The target is a bacterial protein containing a cold shock domain, a small fold known for binding single-stranded nucleic acids. Its site here spans several strands and the adjoining loops, and the binder is a nanobody.

Target sequence: MSKAKGSVKWFSRLKGYGFINPEDGGQEVFVHYTAIEGEGYRNLYEGDTVEYELVDRGRGPQAQNVTTRRSYSPESQ

Starting nanobody: EVQLLESGGGLVQAGDSLRLSCAASGRAVSRYDMGWFRQAPGKEREFVAAIIAGRDFQYYADSVKGRFTISRDNAKNTVYLQMNSLKPEDTAIYYCAAFDFADLFDDDFGEEDGYWGQGTQVTVSS

Folding the sequences together gives this model.
């Protein structure tokens, strides 16, 4: 019950953080770049579909272990 | 060095409204994430609201969402906290802060991390 889904509302590479719109329409969820899983660039783009673990330590919901699920199709170029 | 000066606190009754002001000098508020925190006697300072530098985005603690509104006036270099439907549990010293919003979610974030005003007392009687 720790995995949630949502879409990236905005993410700033300059600031290193952004917010996720939860799929269920709840409160926006904070995401720091260090919480982004995977190799290579730790960045998110507006509209990216993400999965994450929801954590709240009394200062609001935040995402951990964030993974992106981008569809990539070479045929569509 | 940025200096912050809060005003607008006072004694009110439950259900009343107050507006706090935070006048900044030294640096433009538009360059900082700006926020309000509060501290009740015997408790740790807690986050209330923030407005993010360079974006039209505000973020609220769950306990005040829907009742409080943070805003900023860049021309006056001032941040506001409109507090509606006040409750006795809102009683606290309210502090204005210029800080890095990401630090809020860092376990060791404290009063040494950022610039703070002197605080203004808000007391809500039932």
């Amino acid at each position: 019950m720790s995995k949630a889904k949502g879409s990236v509302k905005w993410f700033s590479r300059l600031k290193g953080y952004g917010f996720i719109n939860p799929e269920d329409g709840g409160q926006e969820v904070f995401v720091h770049y260090t919480a982004i899983e995977g190799e290579g660039y730790r960045n998110l783009y507006e509209g990216d579909t993400v999965e994450y673990e929801l954590v709240d330590r009394g200062r609001g919901p935040q995402a951990q272990n964030v993974t992106t699920r981008r569809s990539y199709s070479p045929e569509s170029q | 060095e940025v200096q912050l000066l809060e005003s607008g606190g006072g004694l009110v009754q439950a259900g009343d409204s107050l507006r706090l002001s935070c006048a900044a000098s030294g640096r433009a508020v538009s360059r900082y994430d700006m926020g309000w925190f509060r501290q009740a006697p015997g408790k740790e300072r807690e986050f209330v609201a923030a407005i993010i530098a360079g974006r039209d985005f505000q973020y609220y603690a769950d306990s005040v969402k829907g009742r409080f509104t943070i805003s900023r006036d860049n021309a006056k270099n001032t941040v506001y906290l409109q507090m509606n439907s006040l409750k006795p549990e809102d009683t606290a010293i309210y502090y204005c802060a210029a800080f890095d919003f990401a630090d809020l979610f860092d376990d060791d974030f404290g009063e040494e991390d950022g610039y703070w005003g002197q605080g203004t007392q808000v007391t809500v009687s039932s």

The strands present the aromatic residues Trp10, Tyr17, Phe19 and Phe30, while the loops contribute Lys15, Gln27, Glu28, Arg57 and Arg59. The nanobody meets them through its three binding loops, CDR1 to CDR3, and is numbered sequentially rather than by an antibody scheme. All structures and outcomes here come from computation, with no experimental test. Every substitution is in the binder and is made on the current lead, the best design so far.

## Trial 1: position 107

Does D107E in CDR3 strengthen the binder's hold on the target?

Prediction: No, binding stays roughly where it was. Glutamate keeps the aspartate's negative charge and its salt bridge to the target's Arg57, so the extra length seems easily accommodated. A new salt bridge between binder Lys65 and target Glu28 brings no evident benefit. The starting design remains the current lead.

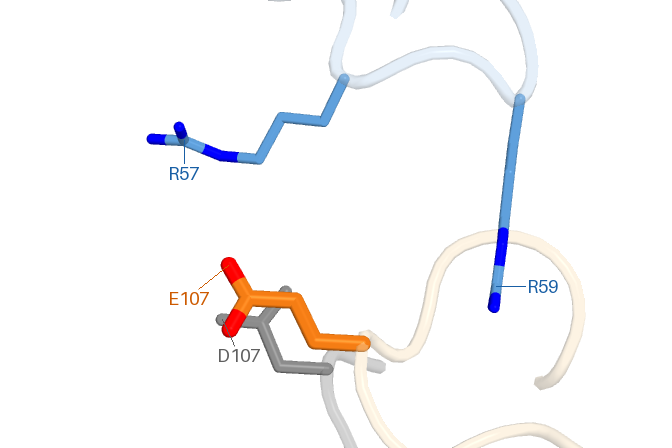
D107E near target Arg57 and Arg59, with the old side chain gray, the new one orange and target residues blue. Dashes in these pictures mark polar contacts in a single prediction; the text follows the consensus of the predictions, so the two can differ.

## Trial 2: positions 59 and 105

Do Y59M and F105H render the binder less effective?

Prediction: Yes, far less effective. In the current lead, Tyr59 in CDR2 rests on target Phe19, and Phe105 in CDR3 lies against target Phe30, Arg59, Gly60 and Gln62. The variant has no reliable modelled pose. Replacing one ring with a flexible chain and another with a smaller, polar ring may spoil the packing, though either could be responsible. Neither is kept.

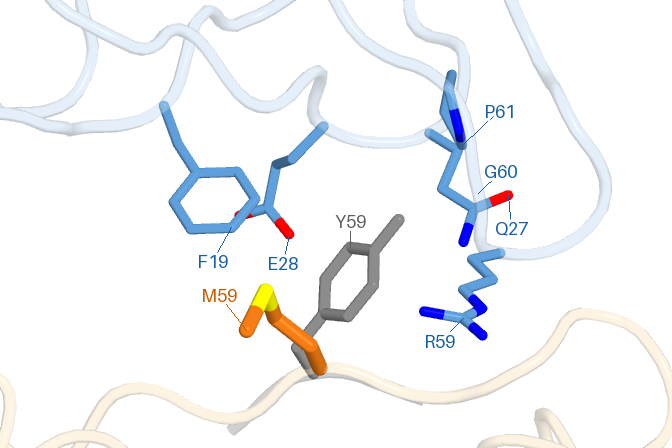
Y59M, overlaid on the earlier design's pose, near target Phe19, Gln27 and Glu28.

## Trial 3: positions 33, 104 and 106

Would one expect weaker binding from D33S, L104M and D106Q together?

Prediction: No, comparable binding is expected. Asp33 in CDR1 forms a salt bridge with target Lys15 and a hydrogen bond with Tyr17, whereas serine only grazes Tyr17. Binder Ile52 also loses contact with Lys15. In CDR3, Met104 keeps the backbone hydrogen bond to target Arg59, and position 106 stays peripheral. The contacts do not explain why the losses cost so little. The current lead stands.

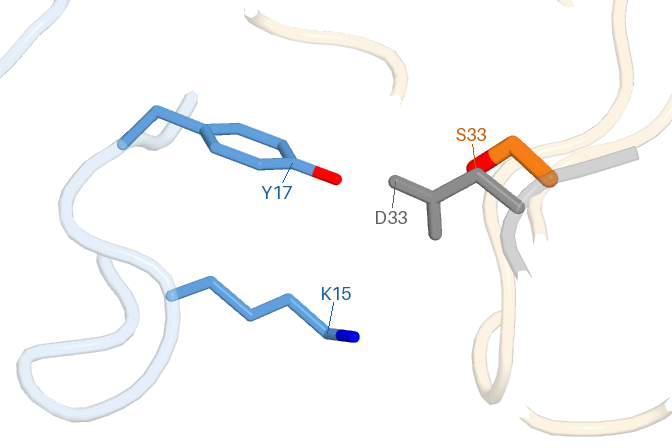
D33S beside target Lys15 and Tyr17.

## Trial 4: positions 55, 104 and 106

Good or bad for binding: R55V, L104I and D106L?

Prediction: Neither good nor bad. Val55 in CDR2 packs against target Trp10 as arginine did, and Ile104 retains the backbone bond to Arg59. Leu106 gains contact with target Phe30 and His32. Meanwhile, binder Phe101 leaves Tyr17, Phe19 and Phe30, while Phe105 picks up the first two and a backbone hydrogen bond to Gln62. CDR3 seems to trade one set of contacts for another, and nothing is carried forward.

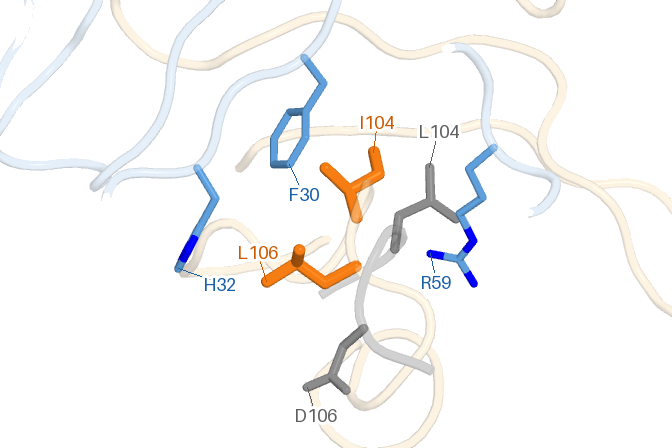
D106L and L104I near target Phe30, His32 and Arg59.

## Trial 5: positions 59 and 103

Do Y59V and D103W tighten the binder's grip?

Prediction: No, binding gets much weaker. No dependable pose emerges. Valine may be too short to replace Tyr59 against target Phe19, and tryptophan adds considerable bulk in CDR3 where Asp103 only brushes target Arg59. The two effects cannot be separated, and both substitutions are dropped.

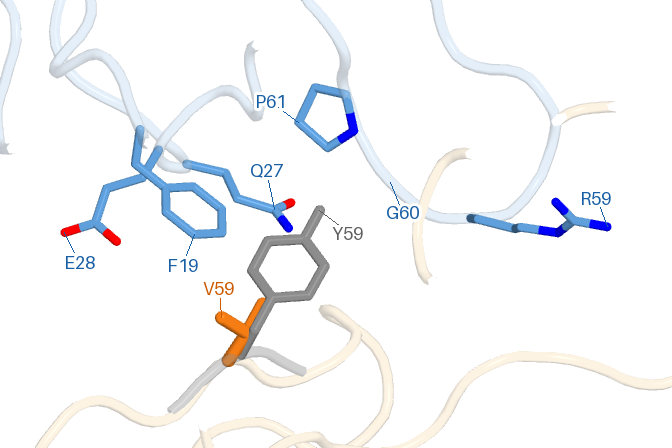
Y59V with target Phe19, Gln27 and Glu28 nearby.

## Trial 6: position 52

Does I52Y make the binder less effective?

Prediction: Yes, less effective. Ile52 in CDR2 packs against target Lys15, whose long side chain offers hydrocarbon surface as well as charge. A tyrosine ring may be too large for this spot, although the variant's placement is too uncertain to show it. Isoleucine stays.

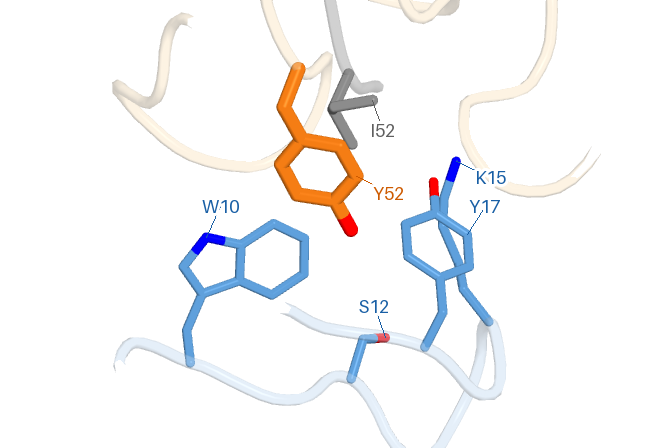
I52Y among target Trp10, Ser12, Lys15 and Tyr17.

## Trial 7: positions 53 and 100

Should a variant with A53S and D100N bind less well than the current lead?

Prediction: No, better binding is anticipated. Ala53 in CDR2 hydrogen-bonds to target Lys15 through the backbone; serine keeps that bond and, with its hydroxyl, adds another. Position 100 in CDR3 loses its charge but still only skims target Tyr17. Elsewhere, binder Arg55 gains contact with Lys15, and Asp107 loses its salt bridge. The extra hydrogen bond is a plausible cause, but neither substitution is tried alone. Both enter the new current lead.

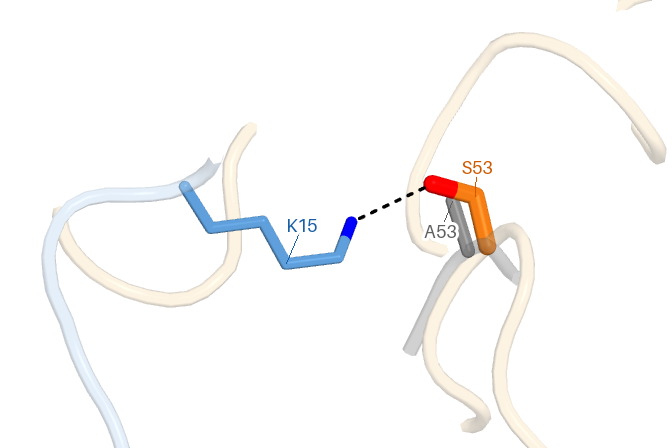
A53S next to target Lys15.

## Trial 8: position 57

Does F57Y help or hurt binding?

Prediction: Neither. Phe57 in CDR2 lies against target Lys9, Trp10 and Phe19. Tyrosine preserves these contacts and also reaches Glu28, forming a hydrogen bond. Such a bond replaces bonds to water, which may explain the lack of net gain. The current lead is unchanged.

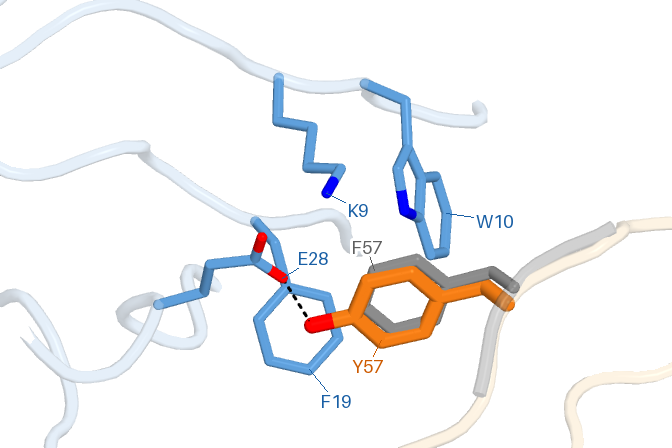
F57Y with target Lys9, Trp10, Phe19 and Glu28.

## Trial 9: positions 52, 104 and 105

Do I52E, L104Q and F105I strengthen the hold on the target?

Prediction: No, binding is far weaker. In the current lead, these hydrophobic residues pack against the target: Ile52 on Lys15, Leu104 on Arg59, and Phe105 on Phe30, Gly60 and Gln62. The variant makes two of them polar and shrinks the third, and it cannot be placed with confidence. Lost nonpolar packing is a likely reason. All three are discarded.

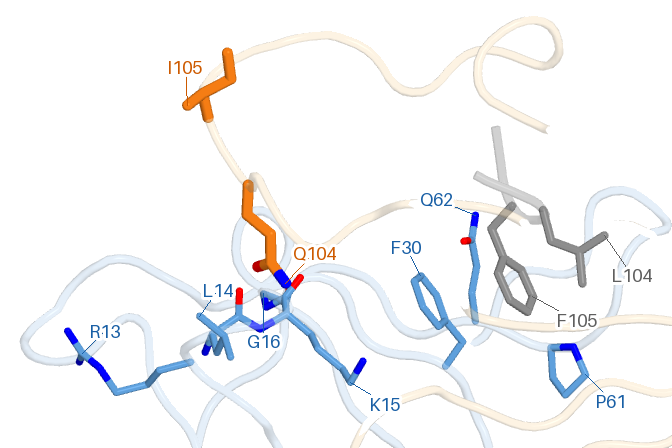
F105I and L104Q, overlaid on the earlier design's pose, with target residues including Lys15, Phe30, Pro61 and Gln62.

## Trial 10: positions 57, 101 and 113

Do F57Y, F101L and D113S leave the binder less effective?

Prediction: No, more effective. Tyr57 again hydrogen-bonds to target Glu28. Leu101 in CDR3 keeps the phenylalanine's contacts with target Tyr17 and Phe19 but gives up Phe30. Position 113, also in CDR3, makes no lasting contact before or after, and binder Phe109 loses a backbone bond to target Arg59. Since F57Y alone changed little, the gain presumably involves the other substitutions or the combination, but the contacts do not show how. All three join the current lead.

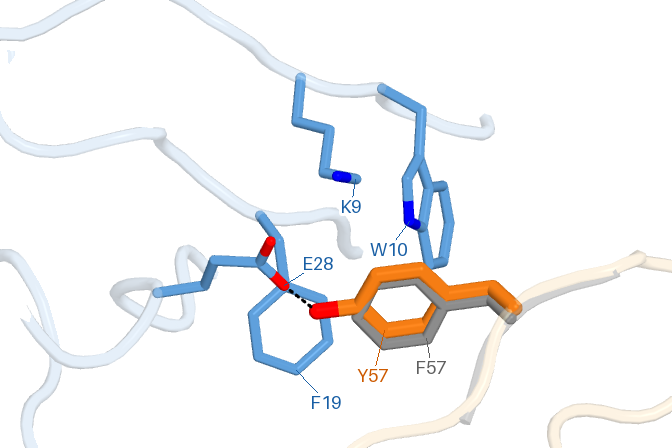
F57Y amid target Lys9, Trp10, Phe19 and Glu28.

## Trial 11: positions 101, 102 and 105

Would one anticipate poorer binding with L101I, A102W and F105L?

Prediction: Yes, much poorer binding is anticipated. Between them, these CDR3 positions cover target Tyr17, Phe19 and Phe30, with little Ala102 against Tyr17 and Phe30. The variant finds no convincing pose. Tryptophan may crowd that patch, isoleucine branches closer to the backbone, and leucine lacks the ring of Phe105, so hydrophobicity without the matching shape seems insufficient. None is retained.

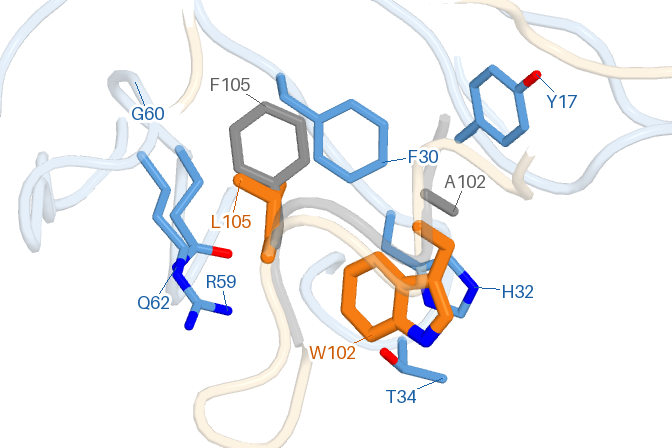
F105L and A102W near target Tyr17, Phe30, His32 and Gln62.

## Trial 12: positions 33, 107 and 109

Good or bad for binding: D33S, D107H and F109L?

Prediction: Very bad. The current lead has salt bridges from Asp33 to target Lys15 and, once more, from Asp107 to target Arg57, while Phe109 in CDR3 lightly touches Arg59. The variant removes both acids and yields no trustworthy pose. D33S was tolerated in trial 3, so losing both bridges together, or introducing the other new side chains, may be the trouble. The current lead holds.

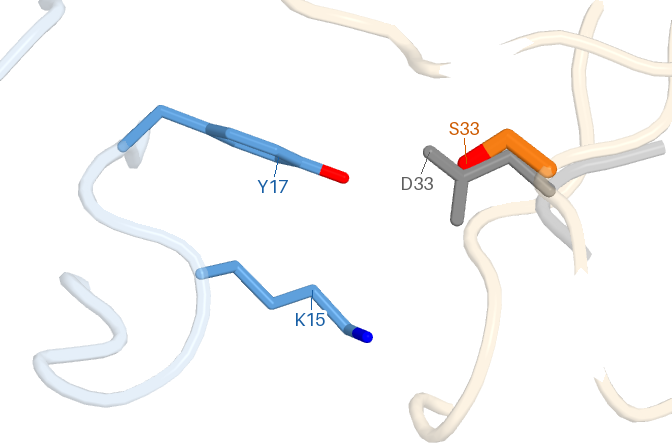
D33S near target Lys15 and Tyr17.

## Trial 13: position 107

Does D107P strengthen binding?

Prediction: No, binding stays about the same. Proline cannot form the salt bridge to target Arg57 and makes only glancing contact with Arg59. That bridge therefore appears dispensable by itself, consistent with its disappearance in trial 7. Asp107 stays.

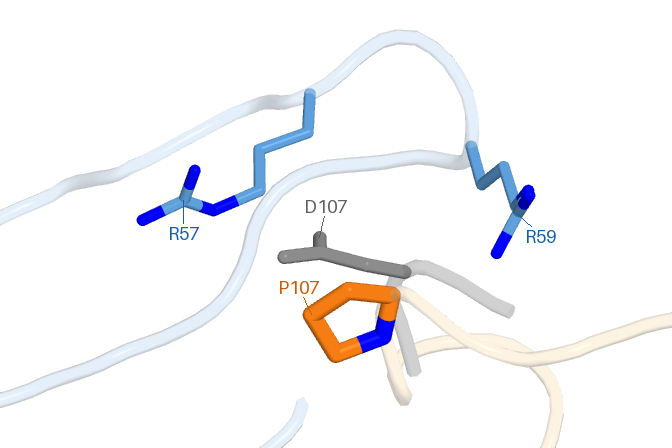
D107P beside target Arg57 and Arg59.

## Trial 14: positions 57 and 104

Do Y57F and L104I reduce the binder's effectiveness?

Prediction: Yes, it is less effective. Phe57 keeps the ring contacts but cannot hydrogen-bond to target Glu28. Ile104 keeps the backbone bond to target Arg59 but no longer packs against it. Both residues appeared in earlier designs without evident penalty, so the cost may depend on their surroundings or on losing both contacts at once. Tyr57 and Leu104 remain.

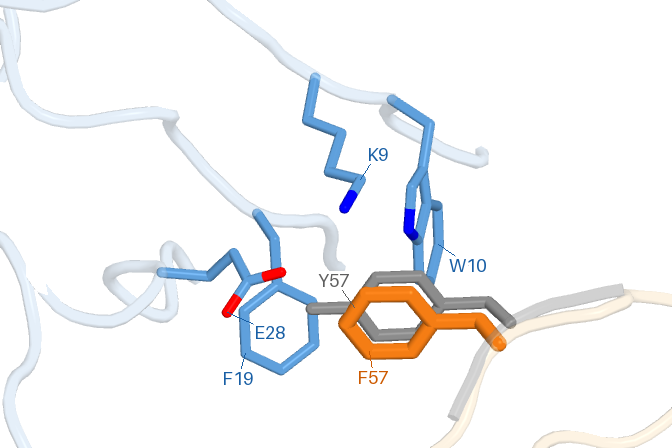
Y57F facing target Lys9, Trp10, Phe19 and Glu28.

## Trial 15: positions 55, 59 and 102

Is the variant with R55K, Y59F and A102V expected to bind less well than the current lead?

Prediction: Yes, weaker binding is expected. Lys55 preserves the arginine's charge and its contacts with target Trp10 and Lys15. Phe59 stays on target Phe19 but loses the tyrosine's packing and hydrogen bond with Gln27. Val102 keeps target Tyr17 and exchanges Phe30 for His32, while binder Leu101 picks up Phe30. Binder Ser53 also loses its extra bond to Lys15. The two missing hydrogen bonds may account for the decline, and the set is dropped.

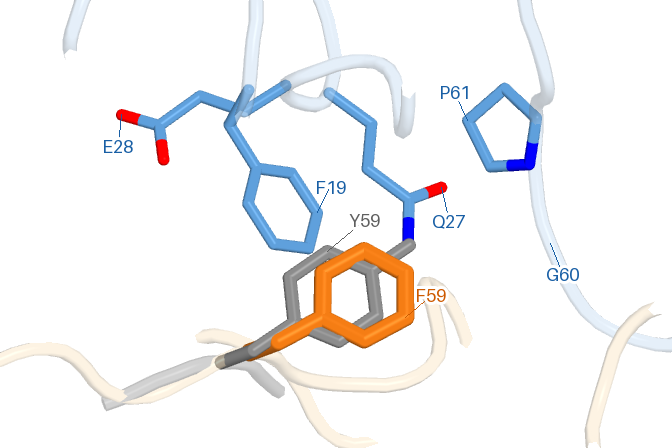
Y59F near target Phe19, Gln27 and Glu28.

## Trial 16: position 55

Is R55V good or bad for binding?

Prediction: Good. Arg55 touches target Trp10 and Lys15, whereas valine touches only Trp10. Valine may help by keeping nonpolar contact with the tryptophan while removing a positive charge beside Lys15. It brought no net gain in trial 4, but there it came with two other substitutions, in a design where Arg55 did not yet pack against Lys15. R55V is carried forward.

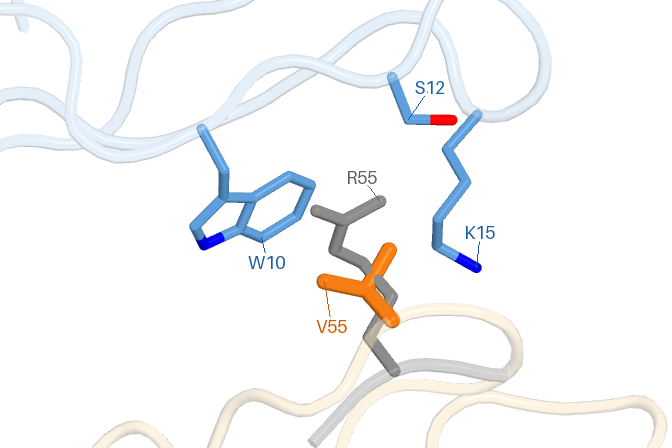
R55V near target Trp10, Ser12 and Lys15.

## What the target wants

The best design overall carries A53S, R55V, F57Y, D100N, F101L and D113S. It is predicted to bind far better than the starting nanobody, with moderate confidence in the modelled interface.

Final nanobody: EVQLLESGGGLVQAGDSLRLSCAASGRAVSRYDMGWFRQAPGKEREFVAAIISGVDYQYYADSVKGRFTISRDNAKNTVYLQMNSLKPEDTAIYYCAAFNLADLFDDDFGEESGYWGQGTQVTVSS

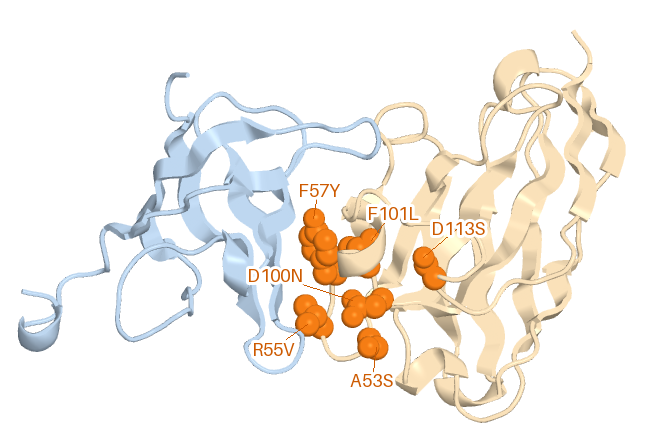
The final complex, with the target pale blue, the binder pale orange and side chains that differ from the start as orange spheres.

The predictions favor covering the target's aromatic patch with closely fitting side chains. In CDR2, that means valine at 55 against Trp10, and tyrosines at 57 and 59 that rest on Phe19 and hydrogen-bond to Glu28 and Gln27, respectively. In CDR3, it means leucine at 101, a small residue at 102 and phenylalanine at 105, together covering Tyr17, Phe19 and Phe30.

Around target Lys15, the favored binder has Asp33 for charge pairing, Ile52 for packing and Ser53 for hydrogen bonding, with no positive charge at 55. Leu104 supplies packing and a backbone bond to target Arg59, while position 107 is permissive, accepting glutamate or proline.

The predictions argue against a bulky ring at 52, enlarging Ala102, replacing Tyr59 or Phe105, and removing both salt bridges together. Only the first warning rests on a lone substitution; the others come from combinations and are less certain.